The target is an HTH-like domain-containing protein from Alphaproteobacteria.

Target sequence: MTTDQLAQILKGRYANAGRGLTVTSVHLFGIEFAEALKGHPLKEICAHANVPVSYHTEIHKGMKLSPFVTLKP

Starting minibinder: SSEKEKELRELGRELREKIEKVLELLPDDVLNYLEAAAHNAEDLENSPIDEDAIEFFKDEDSIKEFEEAVSSVPKEDREELLSLHKKIVKVAKQ

The two are predicted to dock like this:
Amino acid sequence: MTTDQLAQILKGRYANAGRGLTVTSVHLFGIEFAEALKGHPLKEICAHANVPVSYHTEIHKGMKLSPFVTLKP
Amino acid sequence: SSEKEKELRELGRELREKIEKVLELLPDDVLNYLEAAAHNAEDLENSPIDEDAIEFFKDEDSIKEFEEAVSSVPKEDREELLSLHKKIVKVAKQ
Repeated sequence: MTTDQLAQILKGRYANAGRGLTVTSVHLFGIEFAEALKGHPLKEICAHANVPVSYHTEIHKGMKLSPFVTLKP
Repeated sequence: SSEKEKELRELGRELREKIEKVLELLPDDVLNYLEAAAHNAEDLENSPIDEDAIEFFKDEDSIKEFEEAVSSVPKEDREELLSLHKKIVKVAKQ
């Protein structure tokens, strides 16, 4: 996947997050797309997604969790 | 270093406690950057420190983001939060 494709996915997930779930949506994005995110510039993904740039760490936390969890349908 | 970790732990505790007190005063309909900052500040209190917590604060963009997040906080609390945050950023960059 391209950096732009990943950013557009994050943008939609973040924008559609329920109240109180914005950071949660970033963690879930990192979990779901952990493999695709490897090697991509996470700060640029945040910037293009209109997510706080410092949340690149929240994406990375999701990527670290990915091997140990399964997301609910 | 051990001294860096000690400084981050103390500053993280102070920031987390101040944010938690301020969050009790904010409207329920705002989950915001301050909750993320409080959780990362809590992570600075742990040993070993999660590098993502250090990176969260290390970023120059975090200064502007934190300023925006506290903009609706009363002046005295806002100034304390900004001061603590800047100290954490400075130490995290060492």

All structures and binding effects described here come from computation, not from measurement.

## Round 1: Ala36 to Leu

Ala36, on the binder's second helix, rests against target Tyr55. With Leu in its place, the prediction is that binding goes sharply up, making this the best design so far. Leu36 keeps the Tyr55 contact and also reaches target Val23, Ser54 and Glu58, while binder His39 gains contacts nearby. The larger hydrophobic side chain probably fills space that a methyl group leaves empty.

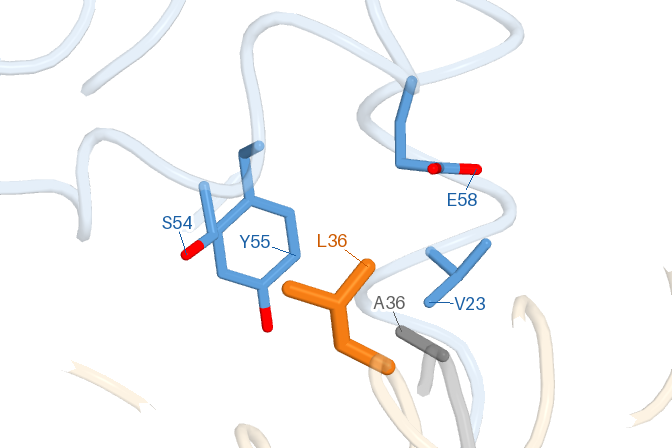
Ala36 to Leu beside target Val23, Ser54, Tyr55 and Glu58, with the old side chain gray, the new one orange and target residues blue. Throughout, dashed lines are the polar contacts of just the one model drawn; a bond that most other predictions lack is treated as absent in the text.

## Round 2: Leu36 to Ser

The new Leu36, nestled among target Val23, Ser54, Tyr55 and Glu58, becomes Ser. Predicted affinity decreases greatly relative to the best design so far, so Leu stays. Of those partners, serine reaches only Tyr55, as alanine did, which supports the idea that this site needs nonpolar bulk.

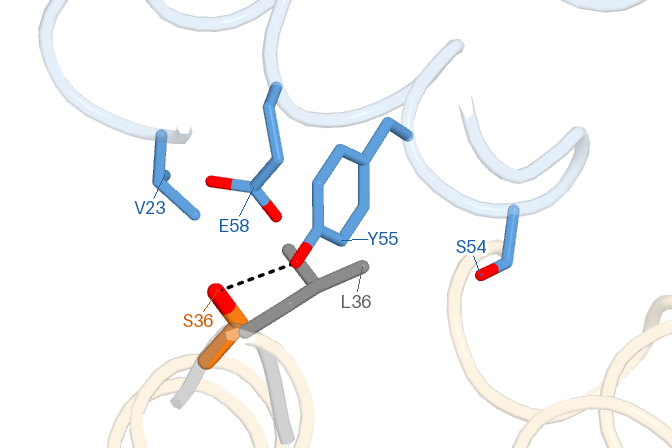
Leu36 to Ser, with target Val23, Ser54, Tyr55 and Glu58.

## Round 3: Ser62 to Arg

Ser62, on the binder's fourth helix, sits against target Ser54 and hydrogen-bonds to it. The Arg variant's engagement with the target is predicted to fade severely, and it is dropped. No reliable bound structure emerges, so its contacts are unknown. Arginine may simply be too long for a spot where serine fits closely.

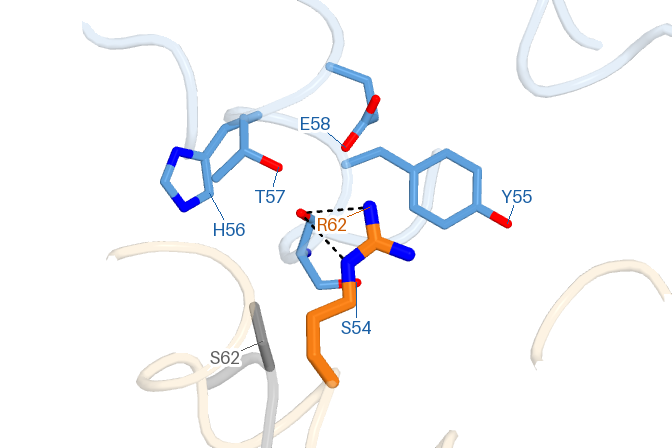
Ser62 to Arg, with target Ser54 through Glu58.

## Round 4: Phe56 to Ala

Phe56, on the binder's third helix, leans on target Ser54. Trimming it to Ala reduces predicted binding, so Phe is kept. Alanine only grazes target Thr57, and binder Tyr33 loses its hold on Ser54 as well. The ring may both cover the target and brace its neighbor.

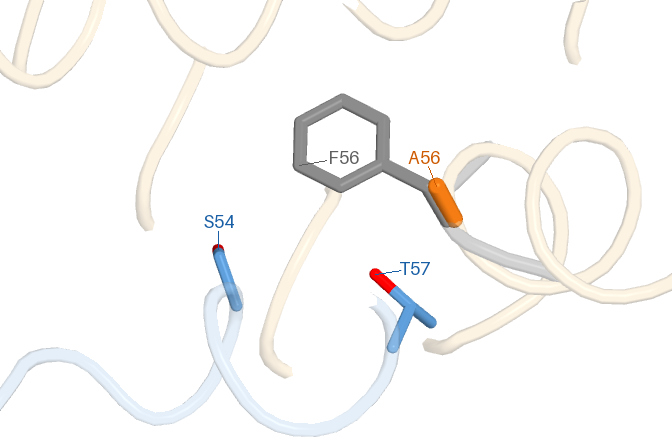
Phe56 to Ala, with target Ser54 and Thr57.

## Round 5: Glu65 to Gln

Glu65, on the binder's fourth helix, touches target Pro52 and Val53 and hydrogen-bonds to the Val53 and Ser54 backbone and the Ser54 side chain. Given Gln instead, the binder is expected to bind less readily, and Glu stays. Glutamine keeps the bonds to Ser54 but loses Val53. A carboxylate has two accepting oxygens, which probably suits this cluster of donors better than an amide does.

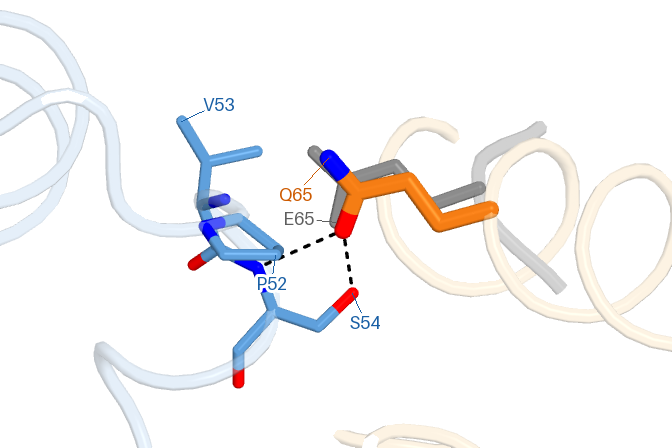
Glu65 to Gln, with target Pro52, Val53 and Ser54.

## Round 6: Positions 33, 39, 43 and 61

The binder takes Tyr33 to Ser, His39 to Gln, Asp43 to Asn and Asp61 to Glu. On the second helix, Tyr33 contacts target Pro52 and Ser54, His39 contacts target Val23, His27, Glu58 and Lys61, and Asp43 pairs with that lysine. Asp61, on the fourth, meets target Lys43 and Val53.

Where these mutations are made, modelled affinity drops steeply, and none is kept. Glu61 preserves its salt bridge, but Ser33 loses touch with the target, Gln39 keeps only Val23, and Asn43 gives up the charge pair. The second-helix losses are plausible causes, though their effects cannot be separated.

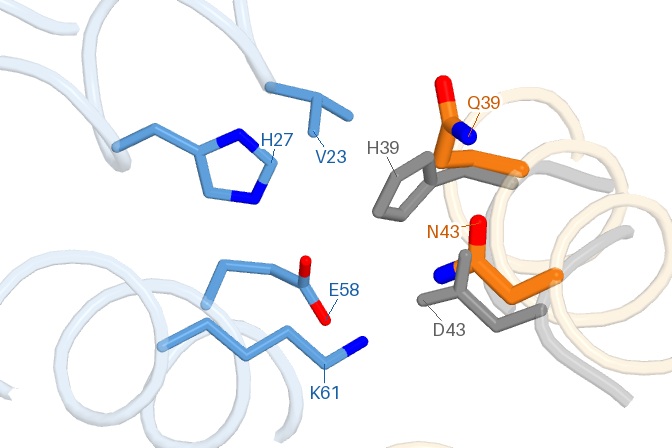
His39 to Gln and Asp43 to Asn, with target Val23, His27, Glu58 and Lys61.

## Round 7: Positions 36, 50, 62 and 65

This round combines Leu36 to Phe, Asp50 to Glu, Ser62 to Asp and Glu65 to Val. Leu36 occupies the site by target Val23 and Tyr55, Asp50 reaches from a loop to target Lys64, and Ser62 and Glu65 both bond to target Ser54.

The computed call is that binding goes far down, and the set is discarded. There is no trustworthy bound structure to inspect. Valine's side chain cannot replace glutamate's hydrogen bonds, and Phe or Asp could crowd their sites, but no single mutation can be blamed.

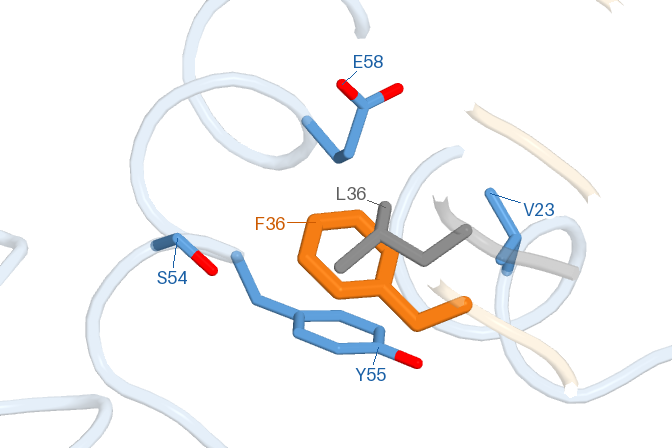
Leu36 to Phe, with target Val23, Ser54, Tyr55 and Glu58.

## Round 8: Asp43 to Leu

Binder Asp43, which forms a salt bridge with target Lys61, becomes Leu. Predicted affinity roughly matches the best design so far, which stays unchanged. Leucine only brushes the lysine, so the bridge appears dispensable. Surface charge pairs often add little, because water already stabilizes each partner.

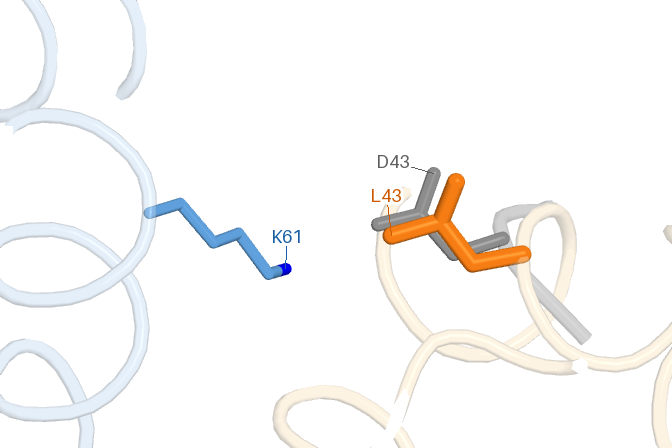
Asp43 to Leu, with target Lys61.

## Round 9: Positions 32, 33, 35 and 36

The binder's second helix receives Asn32 to Asp, Tyr33 to Phe, Glu35 to Ser and Leu36 to His. Asn32 contacts target Thr22 and Tyr55, Tyr33 lies on target Pro52 and Ser54, Glu35 skims target Gly20, and Leu36 fills its site by target Val23.

This variant's engagement is predicted to weaken greatly, and it is set aside. Asp32 and Phe33 make only faint contact, and Ser35 makes nothing lasting. His36 bonds to target Ser54 but loses Val23. A polar ring in leucine's place and the missing tyrosine hydroxyl could both contribute.

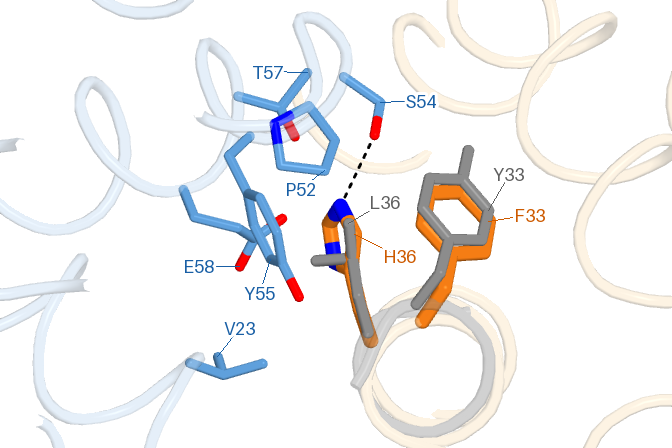
Leu36 to His and Tyr33 to Phe, with target Val23, Pro52, Ser54, Tyr55 and Glu58.

## Round 10: Asn40 to Thr

Asn40, on the binder's second helix, hydrogen-bonds to target Glu58 and Lys61. What Thr does to predicted binding is reduce it, so Asn remains. Threonine makes neither bond and scarcely reaches Glu58. Asparagine's amide can donate to the acid while accepting from the lysine, and the shorter threonine probably cannot span them.

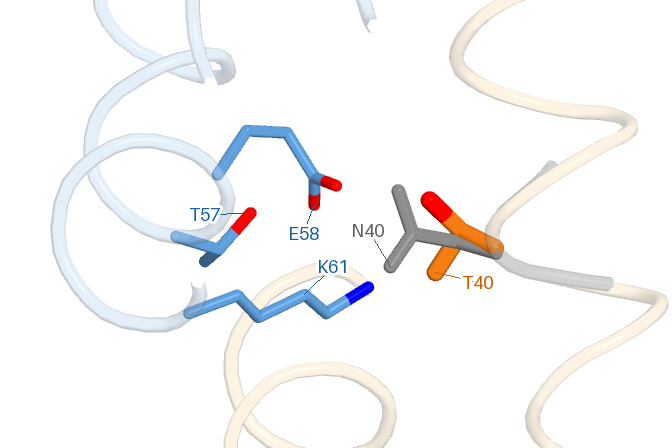
Asn40 to Thr, with target Thr57, Glu58 and Lys61.

## Round 11: Leu31 to Phe

Leu31, early in the binder's second helix, makes only glancing contact with Arg19 in a target loop. With Phe here, the binder is predicted to bind far more readily, and this becomes the best design so far. Phe31 lies against target Arg19 and Gly20. That arginine also gains a salt bridge with binder Asp28 and a backbone hydrogen bond with binder Leu26. A flat ring suits the surfaces of arginine and glycine, and it may steady the loop for these neighbors.

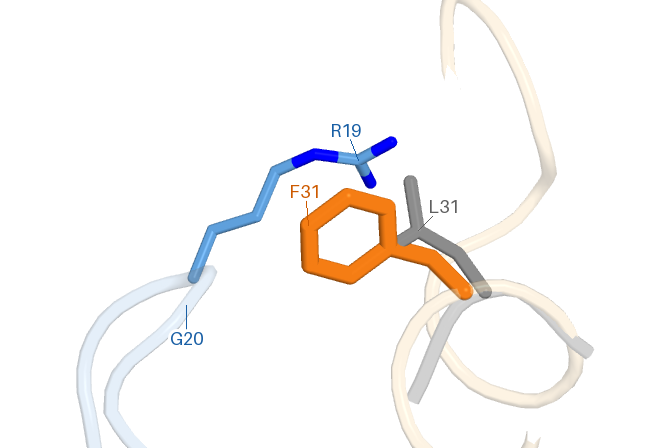
Leu31 to Phe, with target Arg19 and Gly20.

## Round 12: Positions 26, 39, 40 and 62

The mutations are Leu26 to Met, His39 to Glu, Asn40 to Tyr and Ser62 to Val. Leu26, in a binder loop, bonds to target Arg19, His39 and Asn40 to target Glu58 and Lys61, and Ser62 to target Ser54.

With these changes, computed affinity falls a long way, and none carries forward. Tyr40 bonds to target Thr57, Glu58 and Lys61, but Met26 and Glu39 disengage and Val62 lacks serine's hydrogen bond. Salt bridges to target Lys61 and Lys64 also vanish. The combined losses may outweigh whatever tyrosine adds.

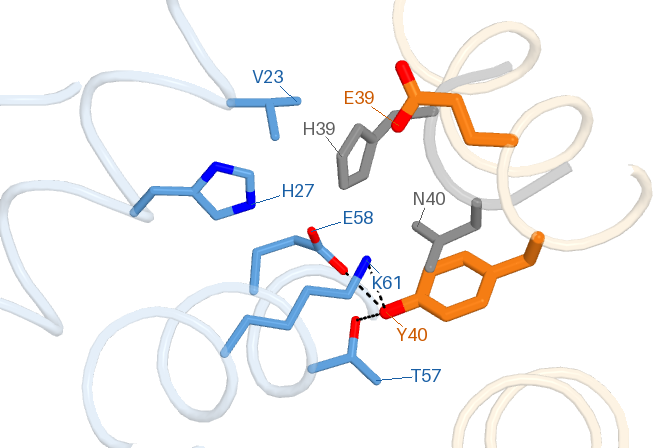
Asn40 to Tyr and His39 to Glu, with target Val23, His27, Thr57, Glu58 and Lys61.

## Round 13: Lys75 to Glu

Lys75, on the binder's fifth helix, has no lasting contact with the target. For Glu, the prediction is that binding is flat, and Lys is retained. Glutamate finds no partner either, so the charge reversal is probably too remote to matter.

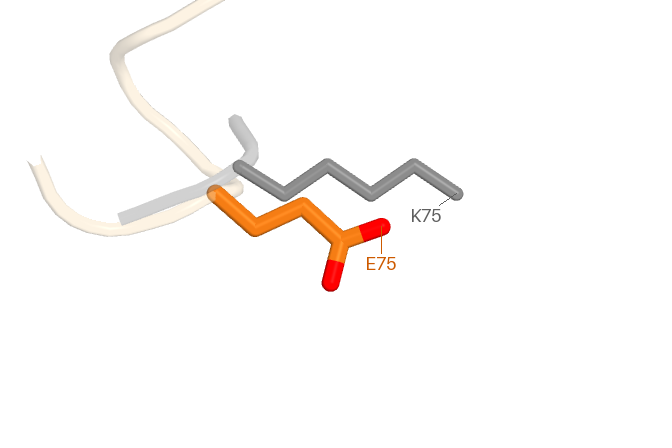
Lys75 to Glu, with no target residue near enough to draw.

## Round 14: Asp50 to Gln

The binder's loop residue Asp50, salt-bridged to target Lys64, becomes Gln. Modelled affinity is about level with the best design so far, which keeps Asp. Glutamine hydrogen-bonds to Lys64 and rests against target Lys61, so neutral contacts seem able to stand in for this charge pair.

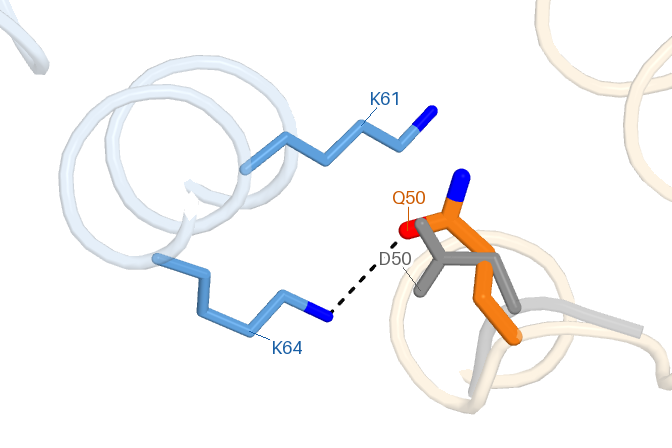
Asp50 to Gln, with target Lys61 and Lys64.

## Round 15: Positions 24, 30, 35 and 72

The binder takes Glu24 to Ser on its first helix, Val30 to Ala and Glu35 to Asp on its second, and Ser72 to Ala on its fourth. Only Glu35 has a steady partner, target Gly20.

The variant's engagement is predicted to intensify, and all four mutations enter the best design so far. Ser24 just reaches target Arg19, Asp35 grazes target Gly20 and Val23, and neither alanine engages. Binder His39 actually loses target His27, Glu58 and Lys61. The contacts do not explain the gain, and no one mutation can claim it.

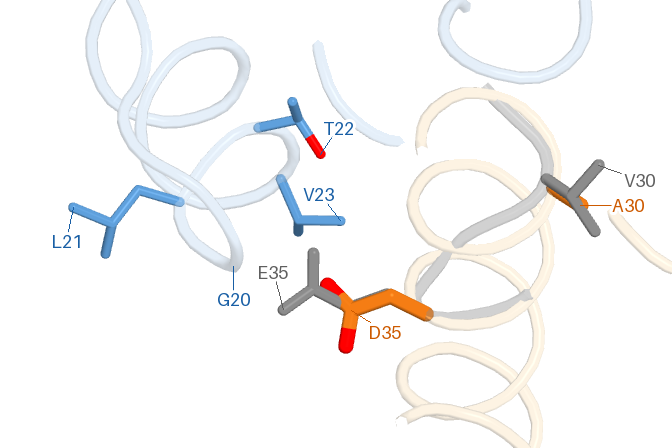
Glu35 to Asp and Val30 to Ala, with target Gly20 through Val23.

## Round 16: Positions 26, 32, 52 and 55

This round brings Leu26 to Val, Asn32 to Met, Asp52 to Tyr and Glu55 to Arg. Leu26 now only skims target Arg19, and Asn32 meets target Thr22 and Tyr55. On the third helix, Asp52 bonds to target His60 and pairs with target Lys64, while Glu55 lies on target His56 and Thr57.

Together they reduce predicted binding and are left behind. Val26 and Met32 keep similar contacts, Tyr52 still packs but loses both polar links, and Arg55 shifts toward target His60. Removing two acids near the target's lysines may be part of the cost.

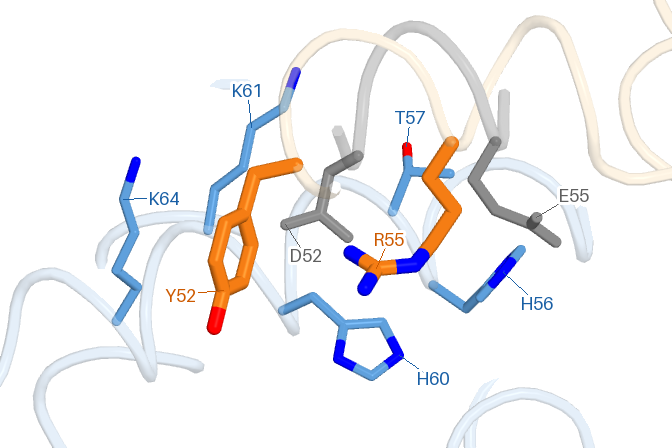
Asp52 to Tyr and Glu55 to Arg, with target His56, Thr57, His60, Lys61 and Lys64.

## Round 17: Leu36 to Ile

Binder Leu36 still touches target Val23, Ser54, Tyr55 and Glu58. Carrying Ile instead, the binder is expected to bind less readily, so Leu stays. Isoleucine touches the same residues, so the contacts alone give no explanation. Its branch lies closer to the backbone, which may fit the site or the helix less well.

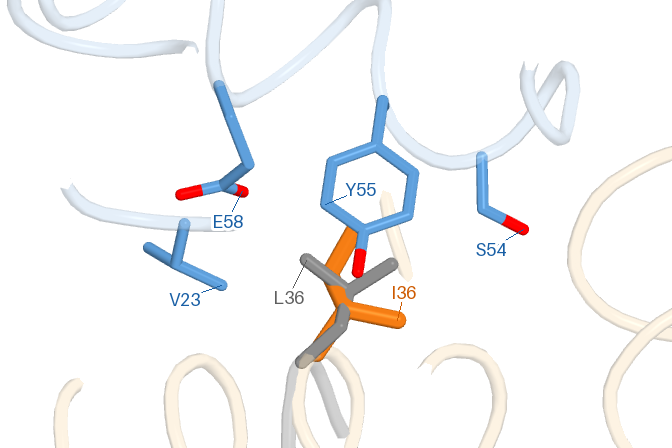
Leu36 to Ile, with target Val23, Ser54, Tyr55 and Glu58.

## Round 18: Leu36 to Val

The same Leu36, with the same partners, now becomes Val. With this mutation, predicted affinity slips, and Leu is again retained. Valine reaches target Val23, Tyr55 and Glu58 but misses Ser54. It branches like isoleucine and is shorter, suggesting that shape and reach matter alongside hydrophobicity.

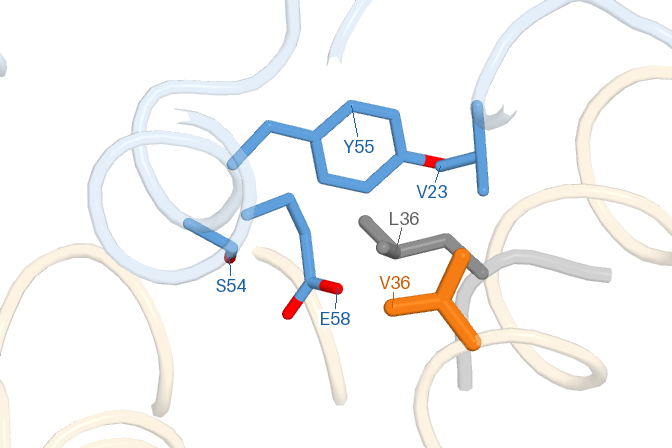
Leu36 to Val, with target Val23, Ser54, Tyr55 and Glu58.

## Round 19: Asp28 to Glu

Asp28, at the start of the binder's second helix, forms a salt bridge with target Arg19. The computed call for Glu is that binding is essentially unchanged, and Asp stays. Glutamate makes no stable contact, which suggests that the bridge contributes little.

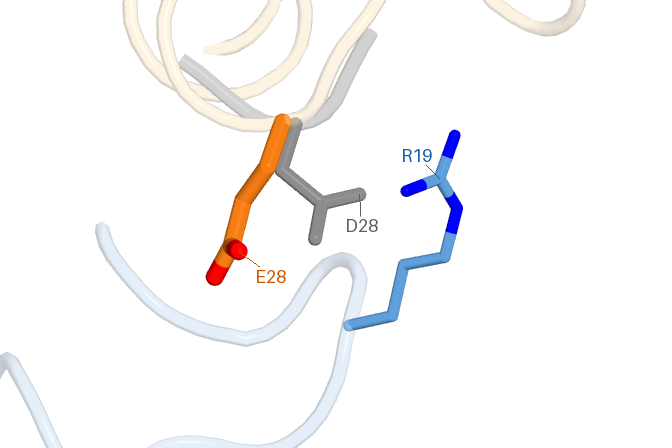
Asp28 to Glu, with target Arg19.

## The resulting design

The best design overall is the one from round 15. It carries Ala36 to Leu, Leu31 to Phe, Glu24 to Ser, Val30 to Ala, Glu35 to Asp and Ser72 to Ala. It is predicted to bind far better than the start, with a confidently modelled interface.

Final sequence: SSEKEKELRELGRELREKIEKVLSLLPDDAFNYLDLAAHNAEDLENSPIDEDAIEFFKDEDSIKEFEEAVSAVPKEDREELLSLHKKIVKVAKQ

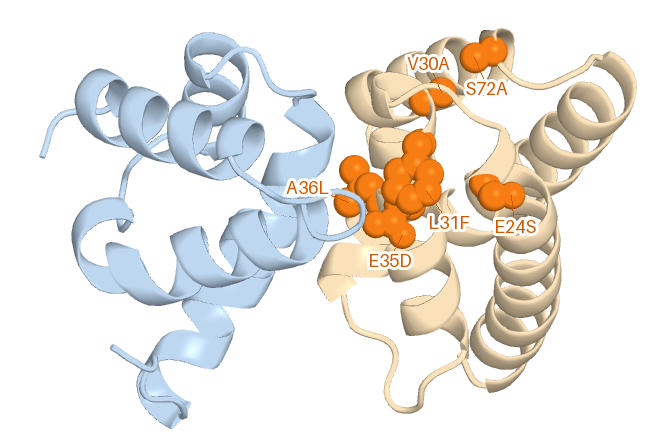
The final complex, with the target pale blue, the binder pale orange and side chains that differ from the start as orange spheres.

## What this target wants

The predictions favor well-fitted hydrophobic side chains at two positions on the binder's second helix. At 36, Leu outperforms Ala, Ser, Ile and Val against target Val23, Ser54, Tyr55 and Glu58. At 31, aromatic Phe outperforms Leu against target Arg19 and Gly20.

Around target Ser54, they favor the binder's Glu65 carboxylate, small Ser62 and bulky Phe56. Binder Asn40 supplies an amide for target Glu58 and Lys61. Binder Tyr33 and Asp52 also look worth keeping, though they change only alongside other mutations. The salt bridges from binder positions 28, 43 and 50 each appear expendable, at least one at a time.

The predictions argue against small or beta-branched residues at binder position 36, Arg at 62, removing the ring at 56, and even conservative swaps at 40 or 65 that sacrifice hydrogen bonds.